The target was a ThiamineS protein from Micrococcales. Its site combined a largely hydrophobic strand surface, edged by an arginine, with loops offering nonpolar side chains and exposed backbone.

Target sequence: MAELHTRTAPGGTAGVDGRDRAPRTVTVRYFAAAEEVTGRSEEELVVAGGTIRDLRAALLARYGDAMGAVVRTGSFLVDGVVETDDAAPLAGRVDVLPPFAGG

Starting 91-residue helical minibinder: SEEGLEEIEEKIPELLKAFKGFSKTMNKIMGEFEEDYNEVKEEYKNAEGEEKEEIKEELKEAQKRILSLLLLAFEFEDEIRKEVEELEALL

Modelled complex:
């Protein structure tokens, strides 16, 4: 006598993992190549989700491929501290520093 | 060779622009952090009691920002050095 252990739970409703957090207003400063791409030194952005990953996506969507190189290999300073973790929360101020050589 | 000279001629303007951009960026941000650090340091020297402990945490944060930026600056300098060495090898 054998028991069958069946796992058949295909296609349950996927949870809505979208952003359910309030948007964040972030003052973003741009330096060097980032300043050239955006045509500005500073702006305020409302970023849904509130993480560096969300800011990176927002910048890419807003400025296109020219911003792609900057956000992929550049650095972000969150309230003056270098942050490398995409999941790190944003704060009131972020500085975008492109990579040095671009290439 | 002439091909090496042409590559150097193309890269020099790019490197100069990148270095000038890096210098301008670092001067601005480092100046801001140094000014903040000096202000907090003076407040710490003049504070007493419980106020001094609160300002001590602000001082640590100011120090952290400067050290973090300096480490980032060294990474950029390493990149600059590598680019220059590659071009120098073409001479």
């Amino acid at each position: 006598m054998a028991e069958l252990h069946t796992r058949t739970a295909p296609g349950g409703t996927a949870g809505v993992d979208g952003r359910d957090r309030a948007p964040r207003t972030v003052t973003v400063r741009y330096f060097a190549a980032a300043e050239e791409v955006t045509g500005r030194s500073e702006e305020e952005l409302v970023v849904a989700g509130g993480t560096i990953r969300d800011l990176r996506a927002a910048l890419l969507a807003r400025y296109g491929d020219a911003m792609g190189a900057v956000v992929r290999t550049g650095s972000f300073l969150v309230d003056g501290v270098v942050e490398t973790d995409d999941a790190a929360p944003l704060a009131g101020r972020v500085d975008v520093l492109p990579p040095f050589a671009g290439g | 060779s002439e091909e090496g000279l042409e590559e150097i001629e193309e890269k020099i303007p790019e490197l100069l622009k990148a270095f000038k951009g890096f210098s301008k960026t670092m001067n601005k941000i480092m100046g801001e952090f140094e000014e903040d650090y000096n202000e907090v340091k003076e407040e710490y020297k003049n504070a007493e009691g419980e106020e001094k402990e609160e300002i001590k945490e602000e001082l640590k944060e100011a120090q952290k920002r400067i050290l973090s930026l300096l480490l980032l600056a060294f990474e950029f300098e390493d990149e600059i050095r590598k680019e220059v060495e590659e071009l120098e090898a073409l001479l």

All structures and binding effects here were computed, not measured. Each mutant was built on the best design so far, the incumbent, and compared with it. Substitutions always refer to the binder.

The first mutant combined Phe19→Leu, Ile29→Lys, Glu32→Met and Leu69→Ala. Ile29 had packed against target Phe31, Leu77 and Leu97, Glu32 had formed a salt bridge with target Arg29, and the other two had only grazed the surface. The interface was predicted to bind far worse, and no reliable pose emerged. Putting a charge into a hydrophobic patch while removing a salt bridge was a plausible cause.

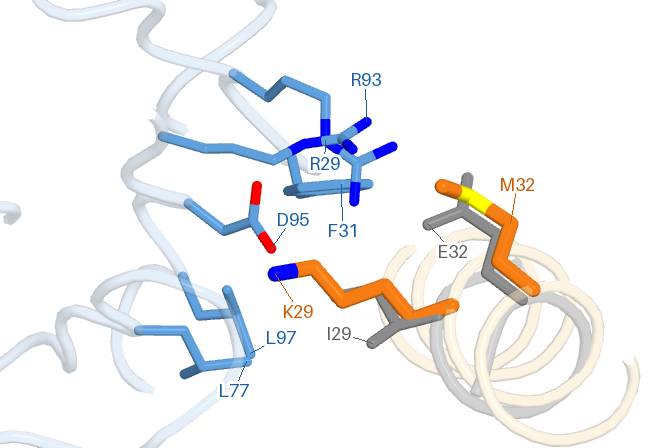
Ile29→Lys and Glu32→Met overlaid on the incumbent's pose near target Arg29, Phe31 and Leu77, with old side chains gray, new ones orange and target residues blue. Here and below, any dashes link polar atoms that lie close in one sampled model; the text goes by what most predictions agree on, which may be fewer bonds.

Next came Lys17→Gly, Arg65→Thr, Leu72→Trp and Glu79→Lys. Lys17 had paired with target Glu36, Arg65 had rested on target Gly80, Leu72 on target Ser75 and Val82, and Glu79 had brushed target Phe100. Predicted affinity moved sharply downward, leaving the binding mode uncertain. Tryptophan may have been too bulky, though any of the four could have contributed.

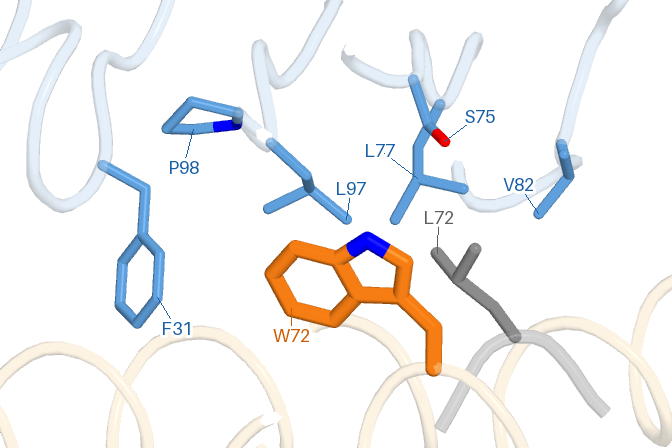
Leu72→Trp near target Ser75, Val82 and Leu97.

Lys17→Val and Glu79→Phe were then tried with Ile29→Tyr, at the hydrophobic patch, and Phe33→Tyr, where the ring had touched target Leu77 and Gly80. This mutant was expected to underperform the incumbent badly and had no dependable pose. Tyrosine at 29 perhaps fitted poorly where a compact aliphatic group had sat.

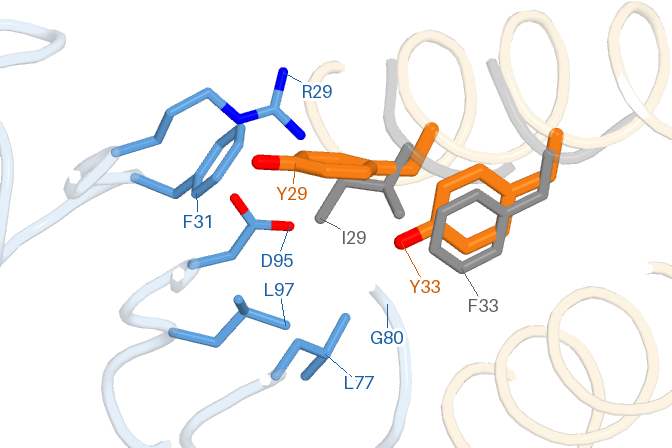
Ile29→Tyr and Phe33→Tyr overlaid on the incumbent's pose near target Phe31, Leu77 and Gly80.

Another mutant joined Ile29→Tyr to Glu32→Trp, at the salt bridge, and Glu83→Arg, at a glancing contact with target Ala101. It showed a large loss in predicted affinity and could not be placed with confidence. Two big rings on neighboring turns of helix 2 may have crowded the target's strands.

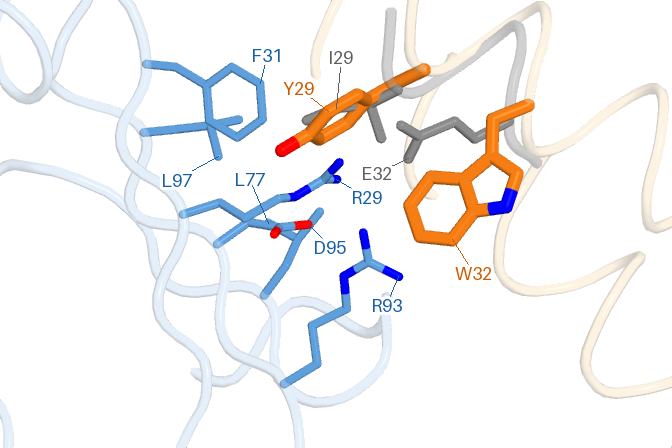
Ile29→Tyr and Glu32→Trp overlaid on the incumbent's pose near target Arg29, Phe31 and Leu97.

Phe22→Val, Phe76→Leu, Glu79→Ile and Ile80→Val followed. Ile80 had packed on target Phe100, Phe76 and Glu79 had skimmed it, and Phe22 had no stable partner. This was one to drop, modelled as binding worse. No trustworthy pose emerged, though smaller side chains might have loosened the packing around that target ring.

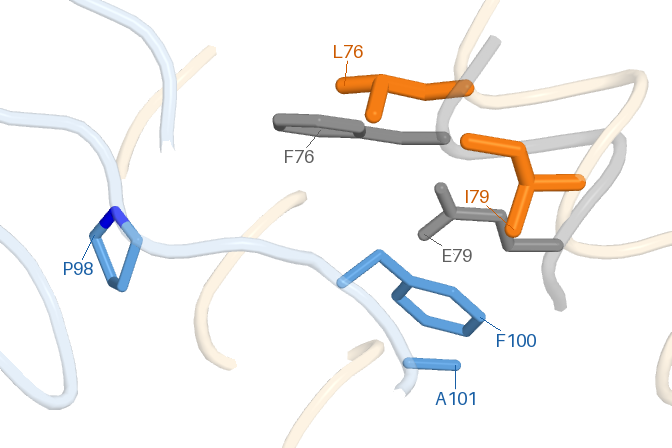
Phe76→Leu and Glu79→Ile near target Pro98, Phe100 and Ala101.

Ala18→Pro, Phe33→Tyr and Phe76→His came next. Ala18 had lain against target Phe100, Phe76 had grazed it, and Phe33 had met target Leu77 and Gly80. The mutant was predicted to be far tighter and became the incumbent. The pose shifted: Tyr33 hydrogen-bonded to the backbone of target Gly80, and binder Met26 reached target Phe100. Pro18 and His76 made no steady contact, while binder Lys17 lost its salt bridge and binder Thr25 and Lys28 lost some packing. Better overall seating may explain the gain, but no single substitution could be credited.

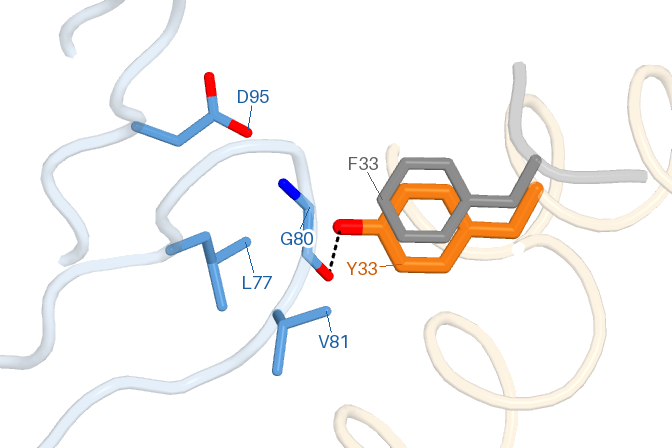
Phe33→Tyr near target Leu77, Gly80 and Val81.

Leu5→Ile, Glu61→Met, Glu77→Ser and Ile80→Leu changed positions with no steady target contact in this pose. The interface was predicted to bind better, and all four were carried forward. Met61 only brushed target Asp79 and Val81, but binder Arg65 gained a salt bridge and a backbone hydrogen bond with that aspartate, and binder Ser68 packed on target Val82. Removing a negative charge near target Asp79 may have let helix 3 settle in.

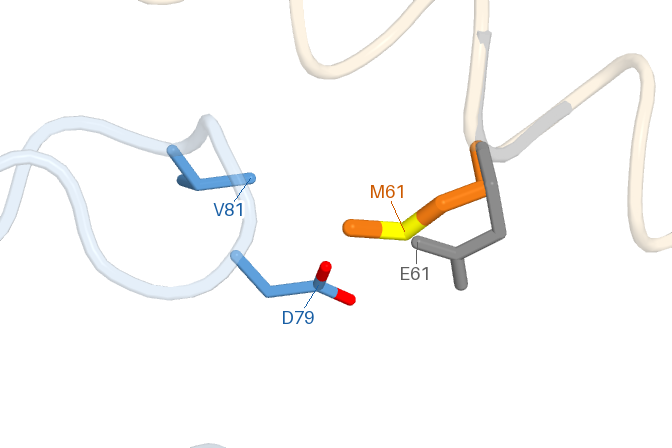
Glu61→Met beside target Asp79 and Val81.

The next mutant carried Phe22→His, Met26→Glu, Leu69→Phe and Leu72→Phe. Phe22 and Met26 had packed on target Phe100, Leu69 had grazed target Val82, and Leu72 had covered target Ser75 and Val82. Computed affinity fell steeply. In a shifted pose, Phe69 reached target Leu77 and Phe72 added target Leu97 and Phe100, but His22 lost contact and binder Ser68 lost its packing. Glu26 put a charge against target Phe100, probably a poor exchange for methionine.

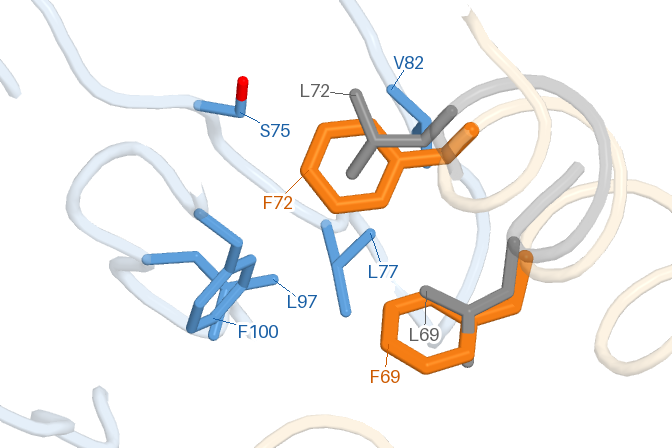
Leu69→Phe and Leu72→Phe near target Leu77, Val82 and Phe100.

Phe22→Tyr, Glu32→Ile and Leu72→Ile altered contacts with target Phe100, Arg29 and the Ser75–Val82 surface, respectively. The binder was expected to trail the incumbent by a wide margin. The pose moved, with Tyr22 disengaged, Ile32 on target Phe31 and Ile72 on target Leu77 and Val82. Binder Ile29 lost target Leu77, and binder Tyr33 traded its backbone bond for one to target Asp95. The new packing apparently could not replace the salt bridge and original fit.

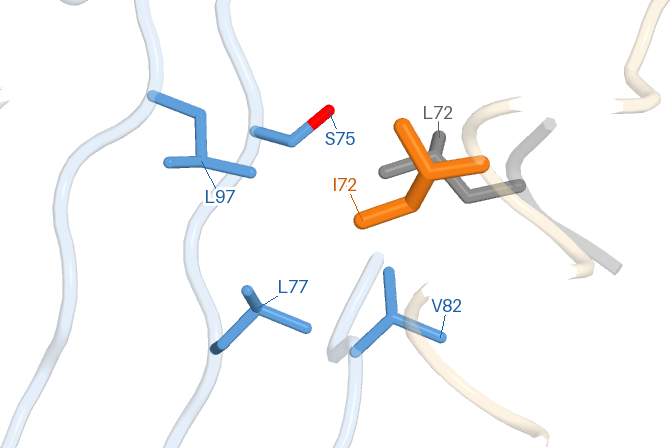
Leu72→Ile near target Ser75, Leu77 and Val82.

Then came Lys28→Pro, Arg65→Lys and Leu69→His. Arg65 had gripped target Asp79 and Gly80, whereas Lys28 and Leu69 had lightly touched target Phe31 and Val82. The prediction was a large loss of affinity, without a credible pose. Proline could have disrupted helix 2, and lysine keeps arginine's charge but not its broad hydrogen-bonding group.

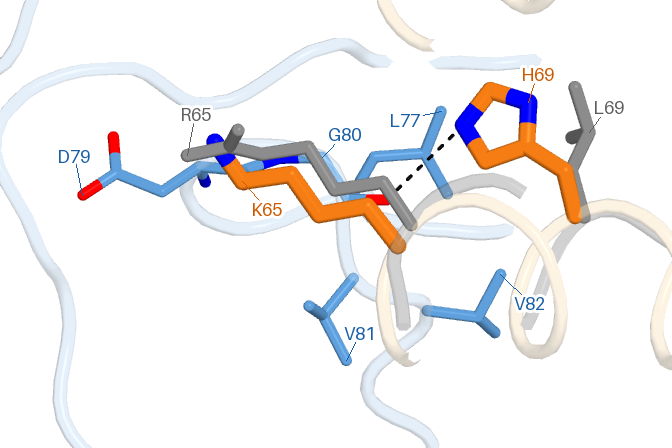
Arg65→Lys and Leu69→His near target Leu77, Asp79 and Val82.

Ile29→Leu, Tyr33→Ala and Met61→Ile changed the hydrophobic patch contact, the hydrogen bond to target Gly80 and a light touch on target Asp79 and Val81. Predicted binding showed no real gain or loss, so the incumbent stayed. Leu29 kept all of isoleucine's partners, while Ala33 and Ile61 had none. Binder Lys28 regained target Phe31, and binder Arg65 lost its salt bridge. Leucine seemed an adequate stand-in, and the tyrosine's bond dispensable.

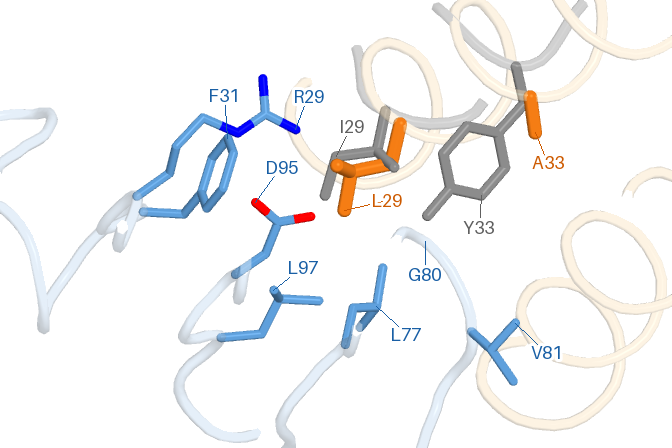
Ile29→Leu and Tyr33→Ala near target Phe31, Leu77, Gly80 and Leu97.

Tyr33→Glu and Met61→Ala revisited two of those positions, alongside Lys64→Arg, where lysine had packed on target Val81. The mutant was modelled as looser than the incumbent. Glu33 formed a salt bridge with target Arg93 and binder Leu69 reached target Leu77, but Ala61 and Arg64 made no lasting contact, and binder Arg65 lost both links to target Asp79. Helix 3's weakened hold on that loop probably outweighed the additions.

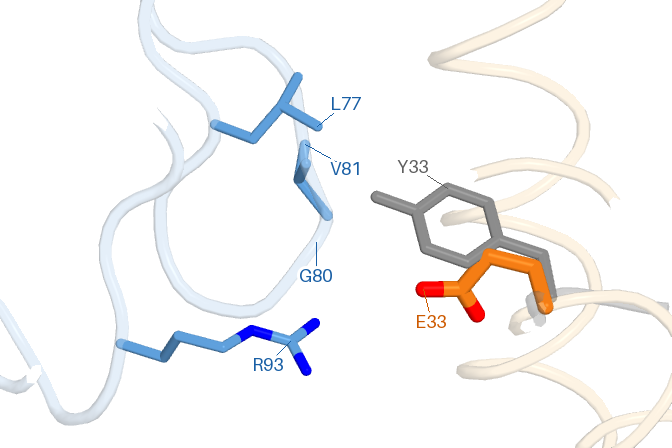
Tyr33→Glu near target Gly80 and Arg93.

Glu32→Asp, Lys64→Tyr and Leu72→Gln replaced partners of target Arg29, Val81 and Val82, respectively. The interface was predicted to bind far worse, with no settled pose. Aspartate may have been too short for the salt bridge, and glutamine too polar for the valine.

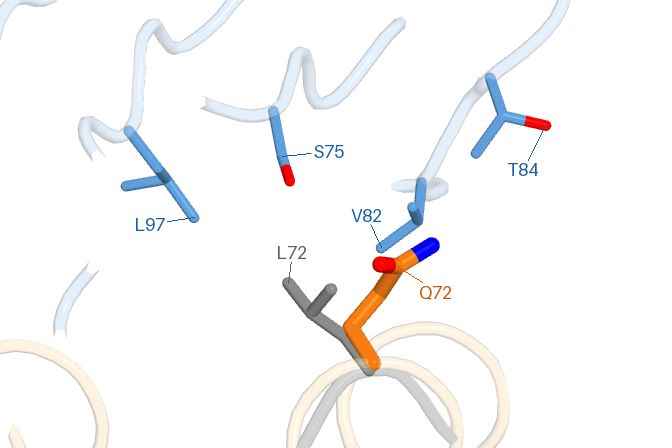
Leu72→Gln overlaid on the incumbent's pose near target Ser75, Val82 and Leu97.

Another mutant combined Phe22→Gln, Tyr33→Ala and Leu71→Gly. Phe22 had packed on target Phe100, Tyr33 had bonded to target Gly80, and Leu71 had no steady partner. Predicted affinity moved upward, making this the incumbent. None of the new residues held a contact, so the contacts did not explain the gain, though they again suggested that Tyr33 was unnecessary.

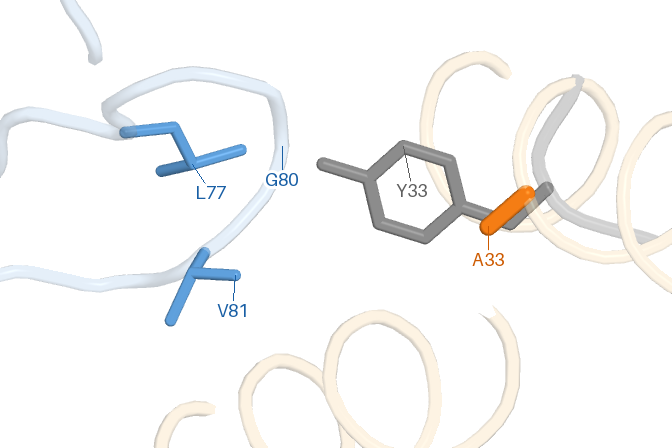
Tyr33→Ala near target Leu77, Gly80 and Val81.

Glu32→Thr, Arg65→Val and Leu72→Lys followed. Glu32 had paired with target Arg29, Arg65 had bonded to the backbone of target Asp79, and Leu72 now lay on target Val82 and Phe100. The mutant was expected to fall far short of the incumbent. Thr32 met target Phe31, Val65 met target Leu77, and Lys72 kept leucine's partners while hydrogen-bonding to target Ser75. The pose shifted, taking binder Ile29 off target Leu77. Losing two polar anchors plausibly let the helices slide.

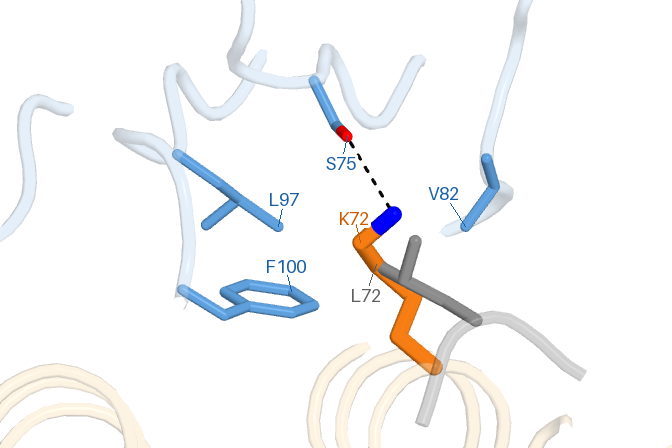
Leu72→Lys near target Ser75, Val82 and Phe100.

Gln22→Asp, Lys28→Glu, Arg65→Glu and Leu69→Gly were tried together. Gln22 had been free, Lys28 close to the like-charged target Arg29, Arg65 against target Asp79 and Gly80, and Leu69 on target Leu77. Predicted affinity dropped heavily, and no pose was convincing. Any relief of repulsion at 28 was probably swamped by placing an acid near target Asp79 and removing the leucine.

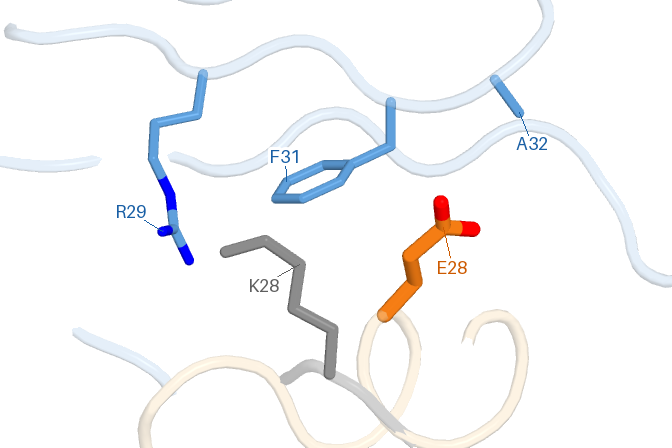
Lys28→Glu overlaid on the incumbent's pose near target Arg29, Phe31 and Ala32.

Glu35→Ser and Glu51→Asp, both without steady contacts, accompanied Ser68→Trp and Leu72→Met. Ser68 had nestled against target Val81 and Val82, bonding to the latter's backbone, with Leu72 alongside. This was another to drop, with far weaker predicted binding and no reliable pose. Tryptophan probably could not fit where serine had approached so closely.

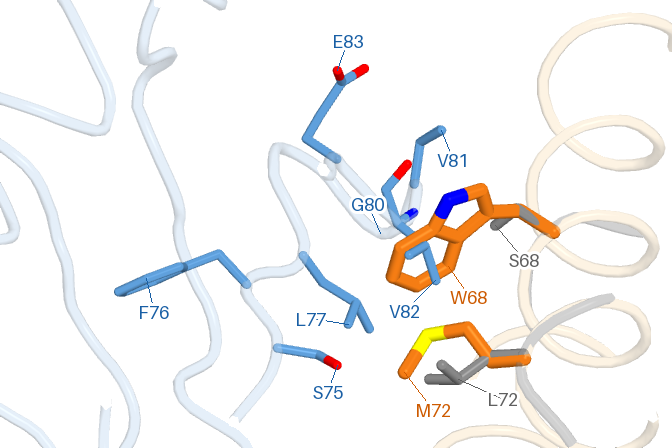
Ser68→Trp and Leu72→Met overlaid on the incumbent's pose near target Ser75, Val81 and Val82.

Thr25→Leu, Ile29→Tyr and Glu32→Ser changed two residues packed on target Phe31 and the partner of target Arg29. The mutant was predicted to be far looser. Leu25 added target Leu97, and Tyr29 kept isoleucine's partners while hydrogen-bonding to target Asp95, but Ser32 held nothing. The extra contacts apparently did not offset the lost salt bridge or a strained tyrosine fit.

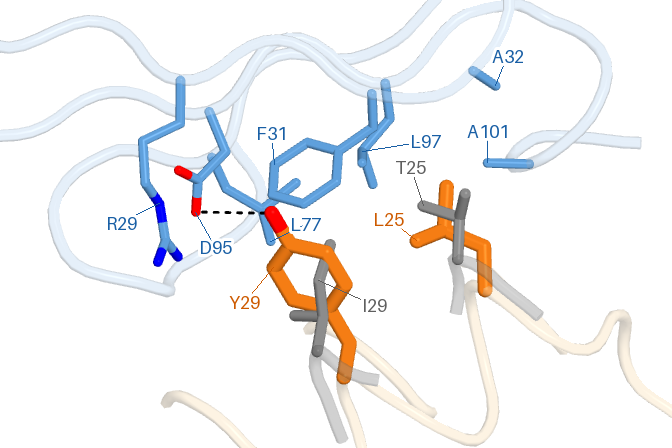
Thr25→Leu and Ile29→Tyr near target Phe31, Asp95 and Leu97.

The best design overall carried Leu5→Ile, Ala18→Pro, Phe22→Gln, Phe33→Ala, Glu61→Met, Leu71→Gly, Phe76→His, Glu77→Ser and Ile80→Leu. It was predicted to bind far better than the start, with a confidently modelled interface.

Final sequence: SEEGIEEIEEKIPELLKPFKGQSKTMNKIMGEAEEDYNEVKEEYKNAEGEEKEEIKEELKMAQKRILSLLGLAFEHSDELRKEVEELEALL

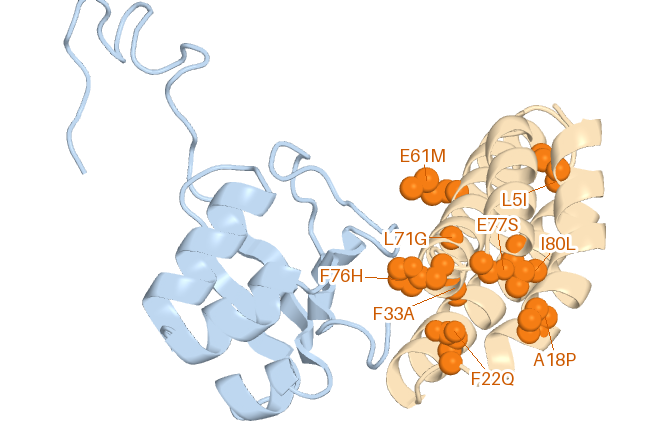
The final complex, with the target pale blue, the binder pale orange and side chains differing from the start as orange spheres.

The predictions favored an interface carried by helices 2 and 3, although grouped substitutions made each preference an inference. On helix 2, they favored isoleucine or leucine at 29 against target Phe31, Leu77 and Leu97, glutamate at 32 for target Arg29, threonine at 25 on target Phe31 and methionine at 26 on target Phe100. Alanine sufficed at 33.

On helix 3, they favored lysine at 64 on target Val81, arginine at 65 for the backbone of target Asp79, a small hydrogen-bonding serine at 68 for target Val82, leucine at 69 on target Leu77, and leucine at 72 on target Val82 and Phe100. Beyond it, binder His76 rested on target Gly103.

Every mutant that replaced binder Glu32, Arg65, Leu69 or Leu72 was predicted to bind far worse, even with similar side chains. The predictions also argued against tyrosine or lysine at 29, bulk at 68, charge at 26, and trading the established polar anchors for extra packing.